# Tuning a minibinder against a NYN domain-containing protein

The starting design is a 93-residue minibinder that lays its β-sheet against a NYN domain-containing protein from *Methylomagnum ishizawai*. Every structure and binding effect described here is predicted by computation, and none has been measured.

Target sequence: MNQPDRVQMDGFGFFDVVYYVHPNAQAQIAAKVWARLERLGIAGRVEPIPALSTPGDPRIGVLLSHRQAVQAAHDRGARCVLVLSGDVHFLDRTHDILAQATAELGQRPWNLCYLGGWWPIVPPPEPGCRHLDRARDITNPHALAYSRDVYSSILGDWPADVGDAEEWLARNGDIDRYLARIERSFVVRPVVTTVPALLPFEDASVQTHFKP

Starting design: GKVVKEVVKLALVWVPDKKVYSAQIMYYQILEDGDLSVKQVISLHSPDAEDIRKQVLDGIDKLDISEEDKKAVKDIFEEEFKKNPEKVAIEYV

Modelled complex:
Amino acid sequence: MNQPDRVQMDGFGFFDVVYYVHPNAQAQIAAKVWARLERLGIAGRVEPIPALSTPGDPRIGVLLSHRQAVQAAHDRGARCVLVLSGDVHFLDRTHDILAQATAELGQRPWNLCYLGGWWPIVPPPEPGCRHLDRARDITNPHALAYSRDVYSSILGDWPADVGDAEEWLARNGDIDRYLARIERSFVVRPVVTTVPALLPFEDASVQTHFKP
Amino acid sequence: GKVVKEVVKLALVWVPDKKVYSAQIMYYQILEDGDLSVKQVISLHSPDAEDIRKQVLDGIDKLDISEEDKKAVKDIFEEEFKKNPEKVAIEYV
């Protein structure tokens, strides 16, 4: 009889490959992210992918970099890929929650899984799951997993160069709007990743209060 | 690394095209190297101003901070929310 509790796996082990889209223009941010990955104990599993330089419209860089990561995962035959980007932080319970969430994810068909993000409307829970909600209008995909089932859609629909990306964004807005239409997409509950910037507030609008 | 500071950030906005209040409460520690260790993130939503206010107060109570600090953050939030219920941005250190 197999031991059920021996199925406890490092939740990051669920993903065949983990990429970090490495921001060349923000080397201090990248260095801090690598230090966080070391503290989390997964730096040896994460492969850098150079972020594409995008003067003017940062959405172009986001689009092309995610496409590049999906292309790389496809080319190596990965069954799924986790794409980390930006100034990603991991919460203390990341290993515990992600291990449980990915165990649930592996028991169902899935296309996308967000480890964190922002949403204007509460995602409804996935029936039978303690750690997965159904993704609904998720933005800020700083930690997004793609299943191989979605690779052909991404690679077929997303542009591979800057000029085509500008036209694509004019039609689609951003990758978030495209991704929001993909079925069988989930977000981990509670989230295990974040970026510390508040909602779309500028720093100047934040009032600092100090303890007495 | 070594913790040098603790911070609660709280943001609340009215999102007109979704007709919803959206709030986030984040508790994090600043380490000696200047990096952040994020401890809690609470996301809250409601179409109703009074309901989102209550949810924020309840969310502050769920933070792993002292009762004295919870009270301070709630008092600051209540004052700022009264001034402008559609936009609150607070950092408590």

The site consists mostly of target loops. Binder strands 1 and 2 rest on the target's Pro196, Leu198, Leu199 and Phe201. Strand 3 runs from the target's Arg36 and Arg39, past Leu91 and Thr194, to the loop spanning Trp118 to Val122. Strand 4 pairs through backbone hydrogen bonds with the target strand that begins at Gln207.

Each mutant is made from the best design so far and compared with it. Substitutions always refer to the binder.

## Strands 2 and 3 across the target surface

The first mutant, Q24W, replaces a strand 2 glutamine that only grazes the target's Trp118, Leu198 and Leu199. Predicted binding is essentially unchanged. The tryptophan settles against target Trp118 and Leu199, while binder Lys9 loses contact with target Leu198, so gain and loss may cancel. The starting design stays in place.

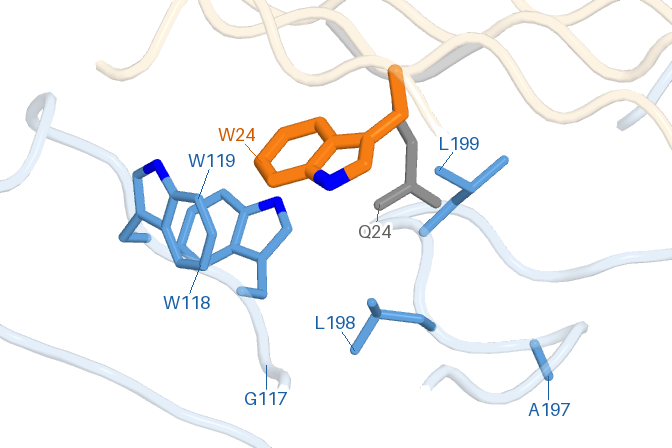
Q24W beside target Trp118, Leu198 and Leu199, with the old side chain in gray, the new one in orange and target residues in blue. Here and below, any dashes link polar atoms that lie close in one sampled model; a bond that most other predictions lack is treated as absent in the text.

V38S alters a strand 3 valine nestled against the target's His89, Leu91 and Thr194. This mutant is predicted to bind far worse and is dropped. Serine only skims the same residues. The patch probably needs the branched, nonpolar bulk of valine, which a small polar side chain cannot supply.

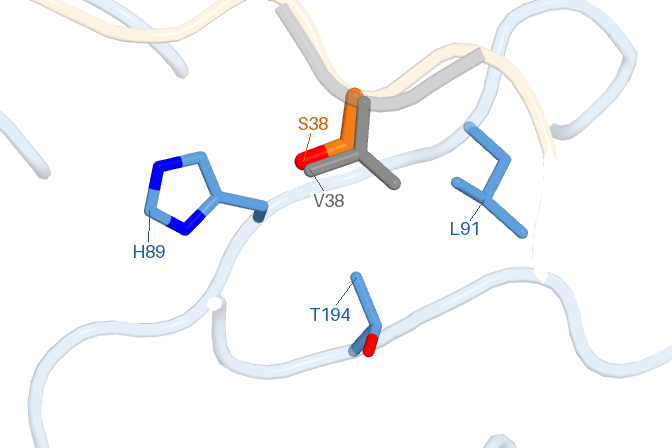
V38S with target His89, Leu91 and Thr194.

Next come A23Q, D35P and I90V together. Binder Ala23 has no stable target contact, Asp35 lies against target Lys32 and forms salt bridges with Arg36 and Arg39, and binder Ile90 brushes the target around Gln207. The combination is predicted to be highly damaging and is discarded. No reliable bound arrangement emerges, so there are no new contacts to read. Losing the salt bridges and placing proline in a strand are plausible causes, but the three effects cannot be separated.

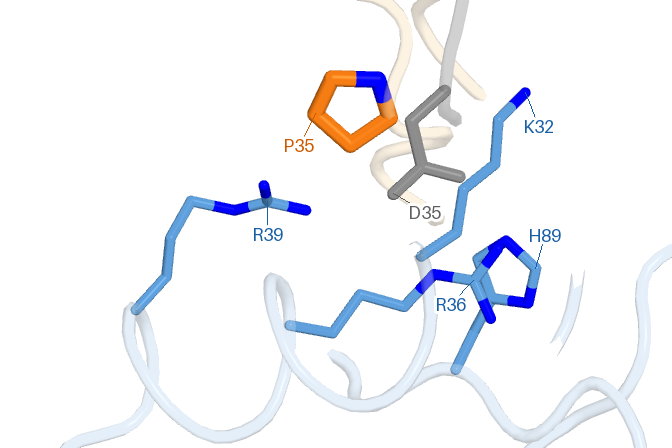
D35P, laid onto the earlier design's pose, with target Lys32, Arg36 and Arg39.

H45S replaces a strand 3 histidine that hydrogen-bonds to the backbone of target Trp119 and leans on Trp119, Pro120 and Val122. Predicted binding is much stronger, and this mutant becomes the best design so far. Ser45 touches target Ile121 and hydrogen-bonds to the backbone of Val122.

Its neighbors engage too. Binder Val15 meets target Pro120, binder Val20 meets target Ile121, and binder Ser22 hydrogen-bonds to the Pro120 backbone, although binder Asp35 loses touch with target Lys32. The smaller side chain seems to let the target loop lie closer across the sheet. A residue can make respectable contacts and still obstruct a better arrangement.

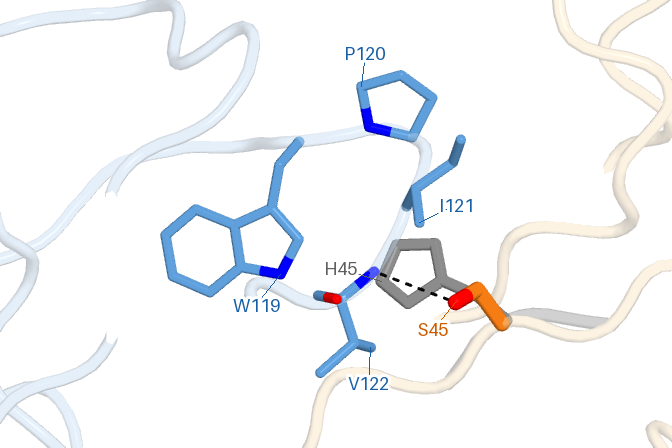
H45S with target Trp119, Pro120, Ile121 and Val122.

With Ser45 in place, a mutant combines P16E, Q24W and D64E. The binder's loop residues Pro16 and Asp64 make no lasting contact, and its Gln24 just reaches target Trp118. The set is computed to be favorable, and all three substitutions are carried forward.

Trp24 now lies against target Trp118, Trp119, Leu199 and Pro200. Binder Met26 gains target Thr194 and Leu199, and binder Ser43 hydrogen-bonds to target Trp119, while binder Lys9 again leaves target Leu198. Neither glutamate engages the target, so the tryptophan is the likeliest contributor, though it is not isolated here. Since Q24W made no clear difference earlier, its value may depend on how the target loop sits after H45S.

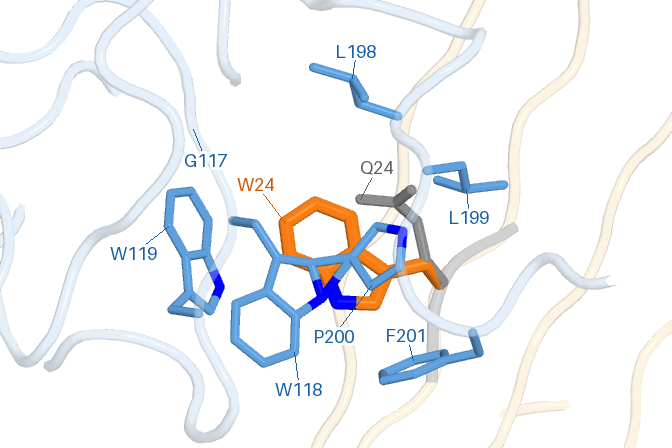
Q24W with target Trp118, Trp119, Leu199 and Pro200.

## Strand 4 and its surroundings

I76V, A89R and Y92F change binder residues facing the target's C-terminal segment: Ile76 in helix 2 touches target His209, while on strand 4, Ala89 touches target Val206 and Tyr92 touches target His209 and Lys211. Predicted binding stays about the same, and the mutant is not kept. Val76 contacts target Thr208 and Phe210, Phe92 also meets Phe210, and Arg89 hydrogen-bonds to the backbone of target Phe201. These gains may be offset, since binder Glu91 lets go of Thr208 and a salt bridge between binder Glu6 and target Lys211 disappears.

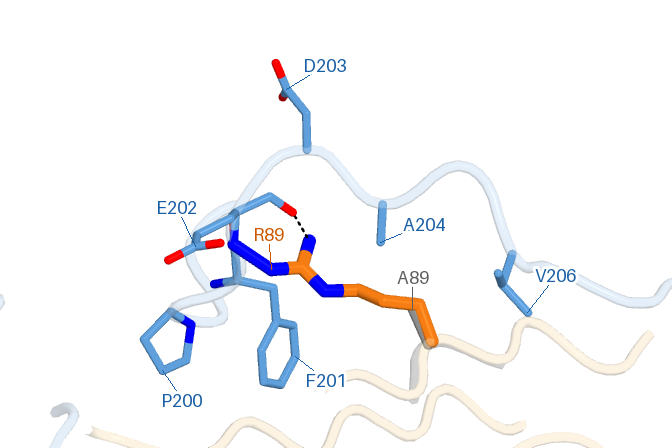
A89R with target Phe201, Glu202 and Val206.

K9A removes a strand 1 lysine that, in the best design so far, forms a salt bridge with target Glu202. The substitution is predicted to be tolerated, without gain, so lysine stays. Alanine has no stable contact, and the binder's Glu6 salt bridge goes as well. Such charge pairs may be worth little here, as is common where water competes for them.

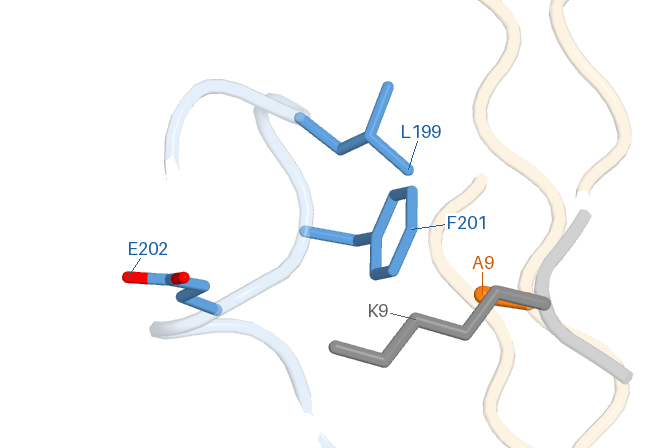
K9A with target Leu199, Phe201 and Glu202.

Another mutant carries L12N, V15N and E91H. On binder strand 1, Leu12 has no regular target partner and Val15 rests on target Pro120. Binder Glu91 hydrogen-bonds to target Thr208 and, backbone to backbone, to Gln207 and His209. Predicted binding is effectively unchanged, and none is retained. Asn15 only grazes Pro120, while His91 still touches Thr208 and keeps the backbone bond to His209. The contacts do not explain why the losses cost so little.

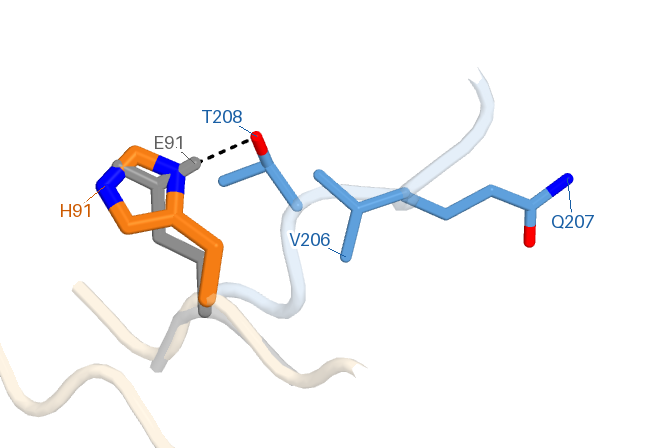
E91H with target Val206, Gln207 and Thr208.

V41I, D58E and A89P affect a strand 3 valine set against target Leu91, Val191 and Thr194, a helix 1 aspartate with no stable target contact, and the alanine on target Val206. The trio is computed to be neutral and is left behind. Ile41 and Pro89 keep their predecessors' partners, while binder Met26 trades target Thr194 and Leu199 for Trp118. Position 41 apparently has room for an extra carbon.

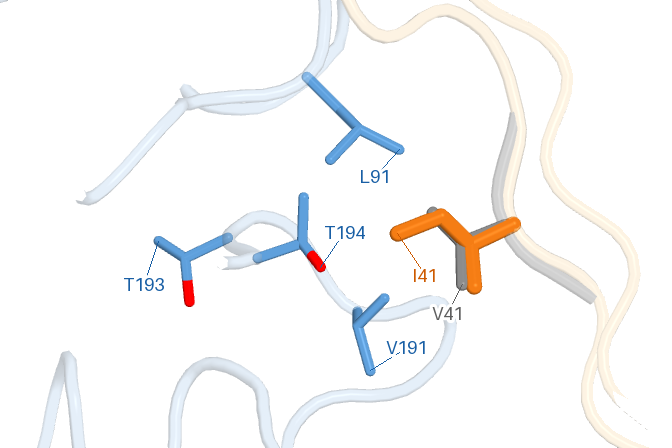
V41I with target Leu91, Val191 and Thr194.

I76L, A89R and Y92Q return to the binder residues that touch target His209, Val206 and Lys211. This mutant is predicted to bind about as well as the best design so far, which stands. Leu76 and Gln92 make no persistent contact, and Arg89 scarcely reaches target Glu202. Binder Glu6 and Asp69 both lose their salt bridges to Lys211. That so much can go suggests these side chains contribute little, perhaps because backbone pairing holds this edge.

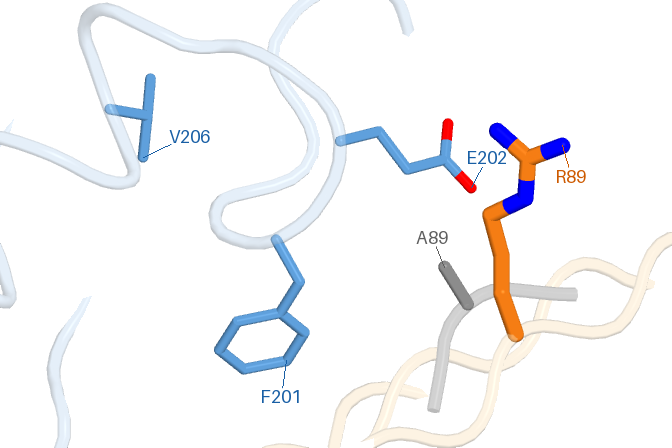
A89R with target Phe201, Glu202 and Val206.

Y92F alone removes the hydroxyl from the tyrosine lying on target His209 and Lys211. Predicted binding is about level, and tyrosine remains. Phenylalanine keeps both partners, so the hydroxyl appears dispensable.

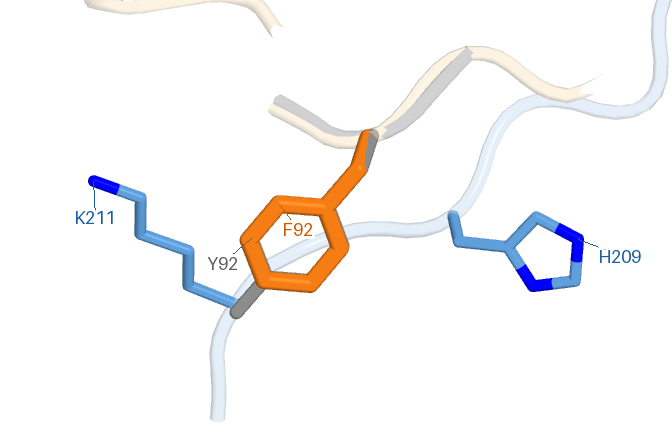
Y92F with target His209 and Lys211.

K87Y replaces a strand 4 lysine in glancing contact with target Ser205. It is predicted to be tolerated but brings no advantage and is not adopted. The tyrosine merely brushes target Glu202, Ala204 and Ser205, probably finding nowhere to bury its ring.

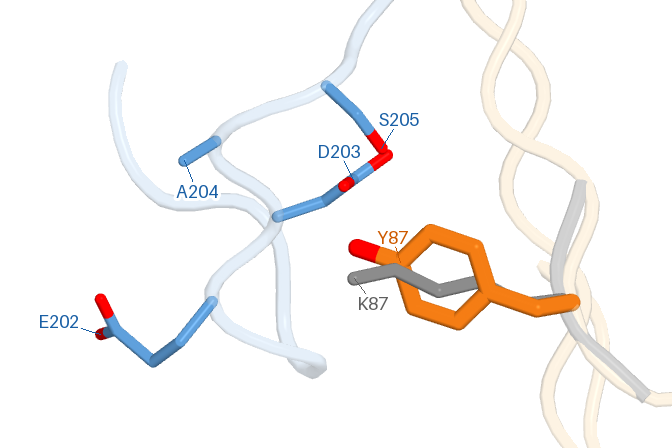
K87Y with target Glu202, Ala204 and Ser205.

## Around the target's Pro120 and Asp92 loops

S22G, D35S and S45Y change three polar binder residues. Ser22 and Ser45 hydrogen-bond to the backbones of target Pro120 and Val122, respectively, and Asp35 pairs with target Arg36 and Arg39. Predicted binding is greatly reduced, and the mutant is rejected. It cannot be placed on the target with any certainty. Tyrosine may crowd the loop, as histidine seemingly did, glycine cannot offer a side-chain hydrogen bond, and serine lacks aspartate's charge. Any or all of these could be responsible.

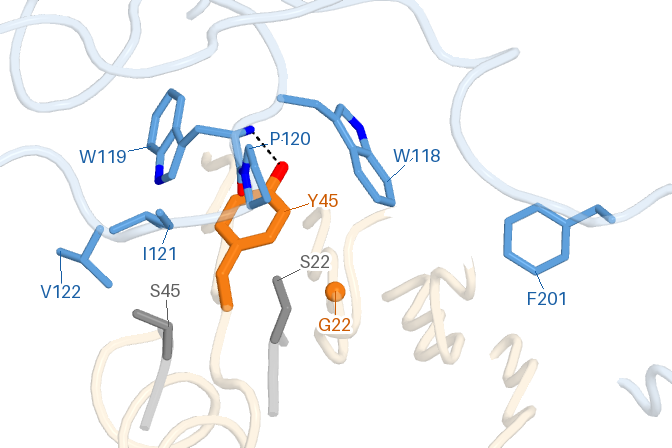
S45Y and S22G with target Trp118 through Val122 and Phe201.

S37Y enlarges a strand 3 serine that lightly touches target Asp92. The change is computed to be neutral, so serine stays. Tyr37 lies against Asp92 and hydrogen-bonds to it, and binder Val38 gains a backbone bond to the same residue. However, binder Glu64 now sits near that aspartate's like charge, and binder Glu6 and Met26 lose contacts, which may cancel the benefit.

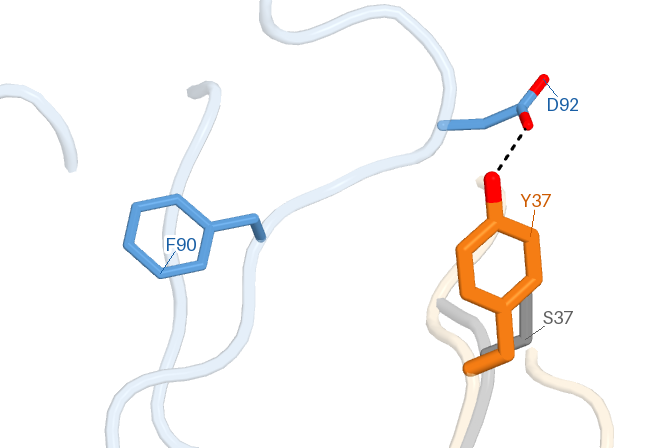
S37Y with target Phe90 and Asp92.

S22F replaces the strand 2 serine that touches target Pro120 and bonds to its backbone. It is computed to be strongly unfavorable and is not kept. The ring contacts target Trp118, Trp119, Pro120 and Pro200, but the hydrogen bond is gone, binder Trp24 loses Trp119, and binder Met26 loses target Thr194. Phenylalanine probably competes with Trp24 for the same surface. Touching more residues need not mean fitting better.

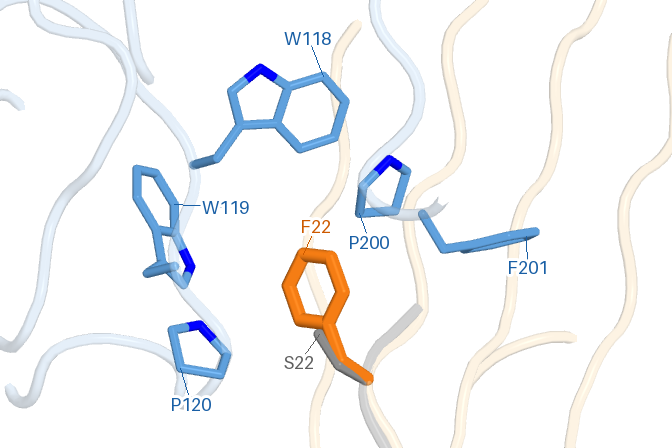
S22F with target Trp118, Trp119, Pro120 and Pro200.

Q40T shortens a strand 3 glutamine that grazes target Leu91. Predicted binding is much the same, and glutamine is retained. Threonine touches Leu91 just as lightly, suggesting that this position is peripheral.

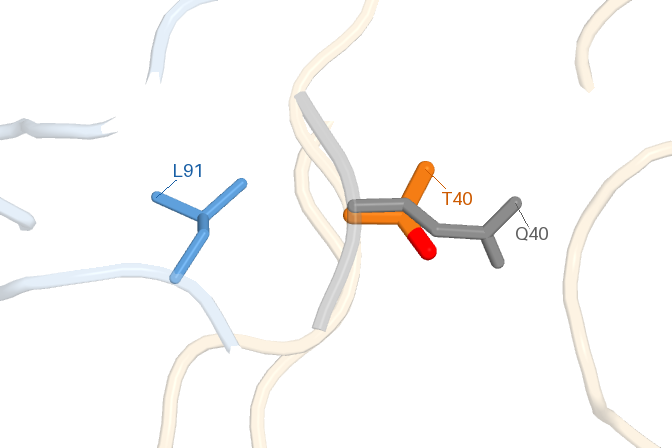
Q40T with target Leu91.

## The whole interface

The best design overall carries H45S, P16E, Q24W and D64E. It is predicted to bind far better than the starting design, and its interface is modelled with confidence.

Final design: GKVVKEVVKLALVWVEDKKVYSAWIMYYQILEDGDLSVKQVISLSSPDAEDIRKQVLDGIDKLEISEEDKKAVKDIFEEEFKKNPEKVAIEYV

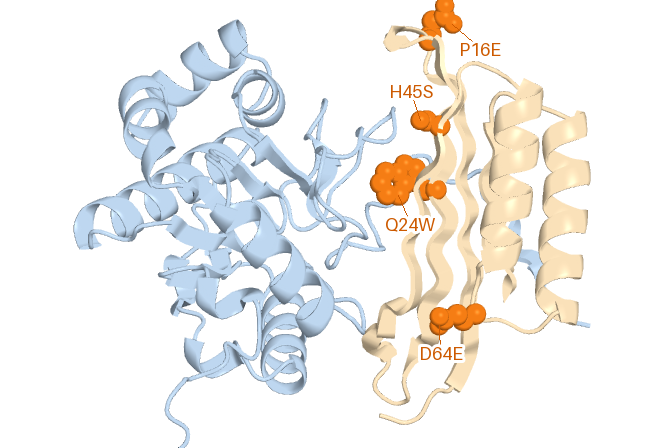
The final complex, with the target in pale blue, the binder in pale orange and the side chains that differ from the start as orange spheres.

Against this target, the predictions favor a close fit to the loop from Trp118 to Val122. Binder positions 22 and 45 suit small hydrogen-bonding side chains such as serine, which reach the loop's backbone. With those in place, tryptophan at 24 appears to suit the nonpolar surface of target Trp118, Trp119, Leu199 and Pro200. At target Leu91 and Thr194, the predictions favor branched nonpolar binder residues: valine at 38, and valine or isoleucine at 41. Binder Asp35 is prudent to keep opposite the target's arginines, although it is never changed alone. Along strand 4, backbone pairing seems to matter more than side-chain identity.

The predictions argue against bulky rings at binder positions 22 and 45 and against a small polar residue at 38, and they show little reward for extra contacts at the rim.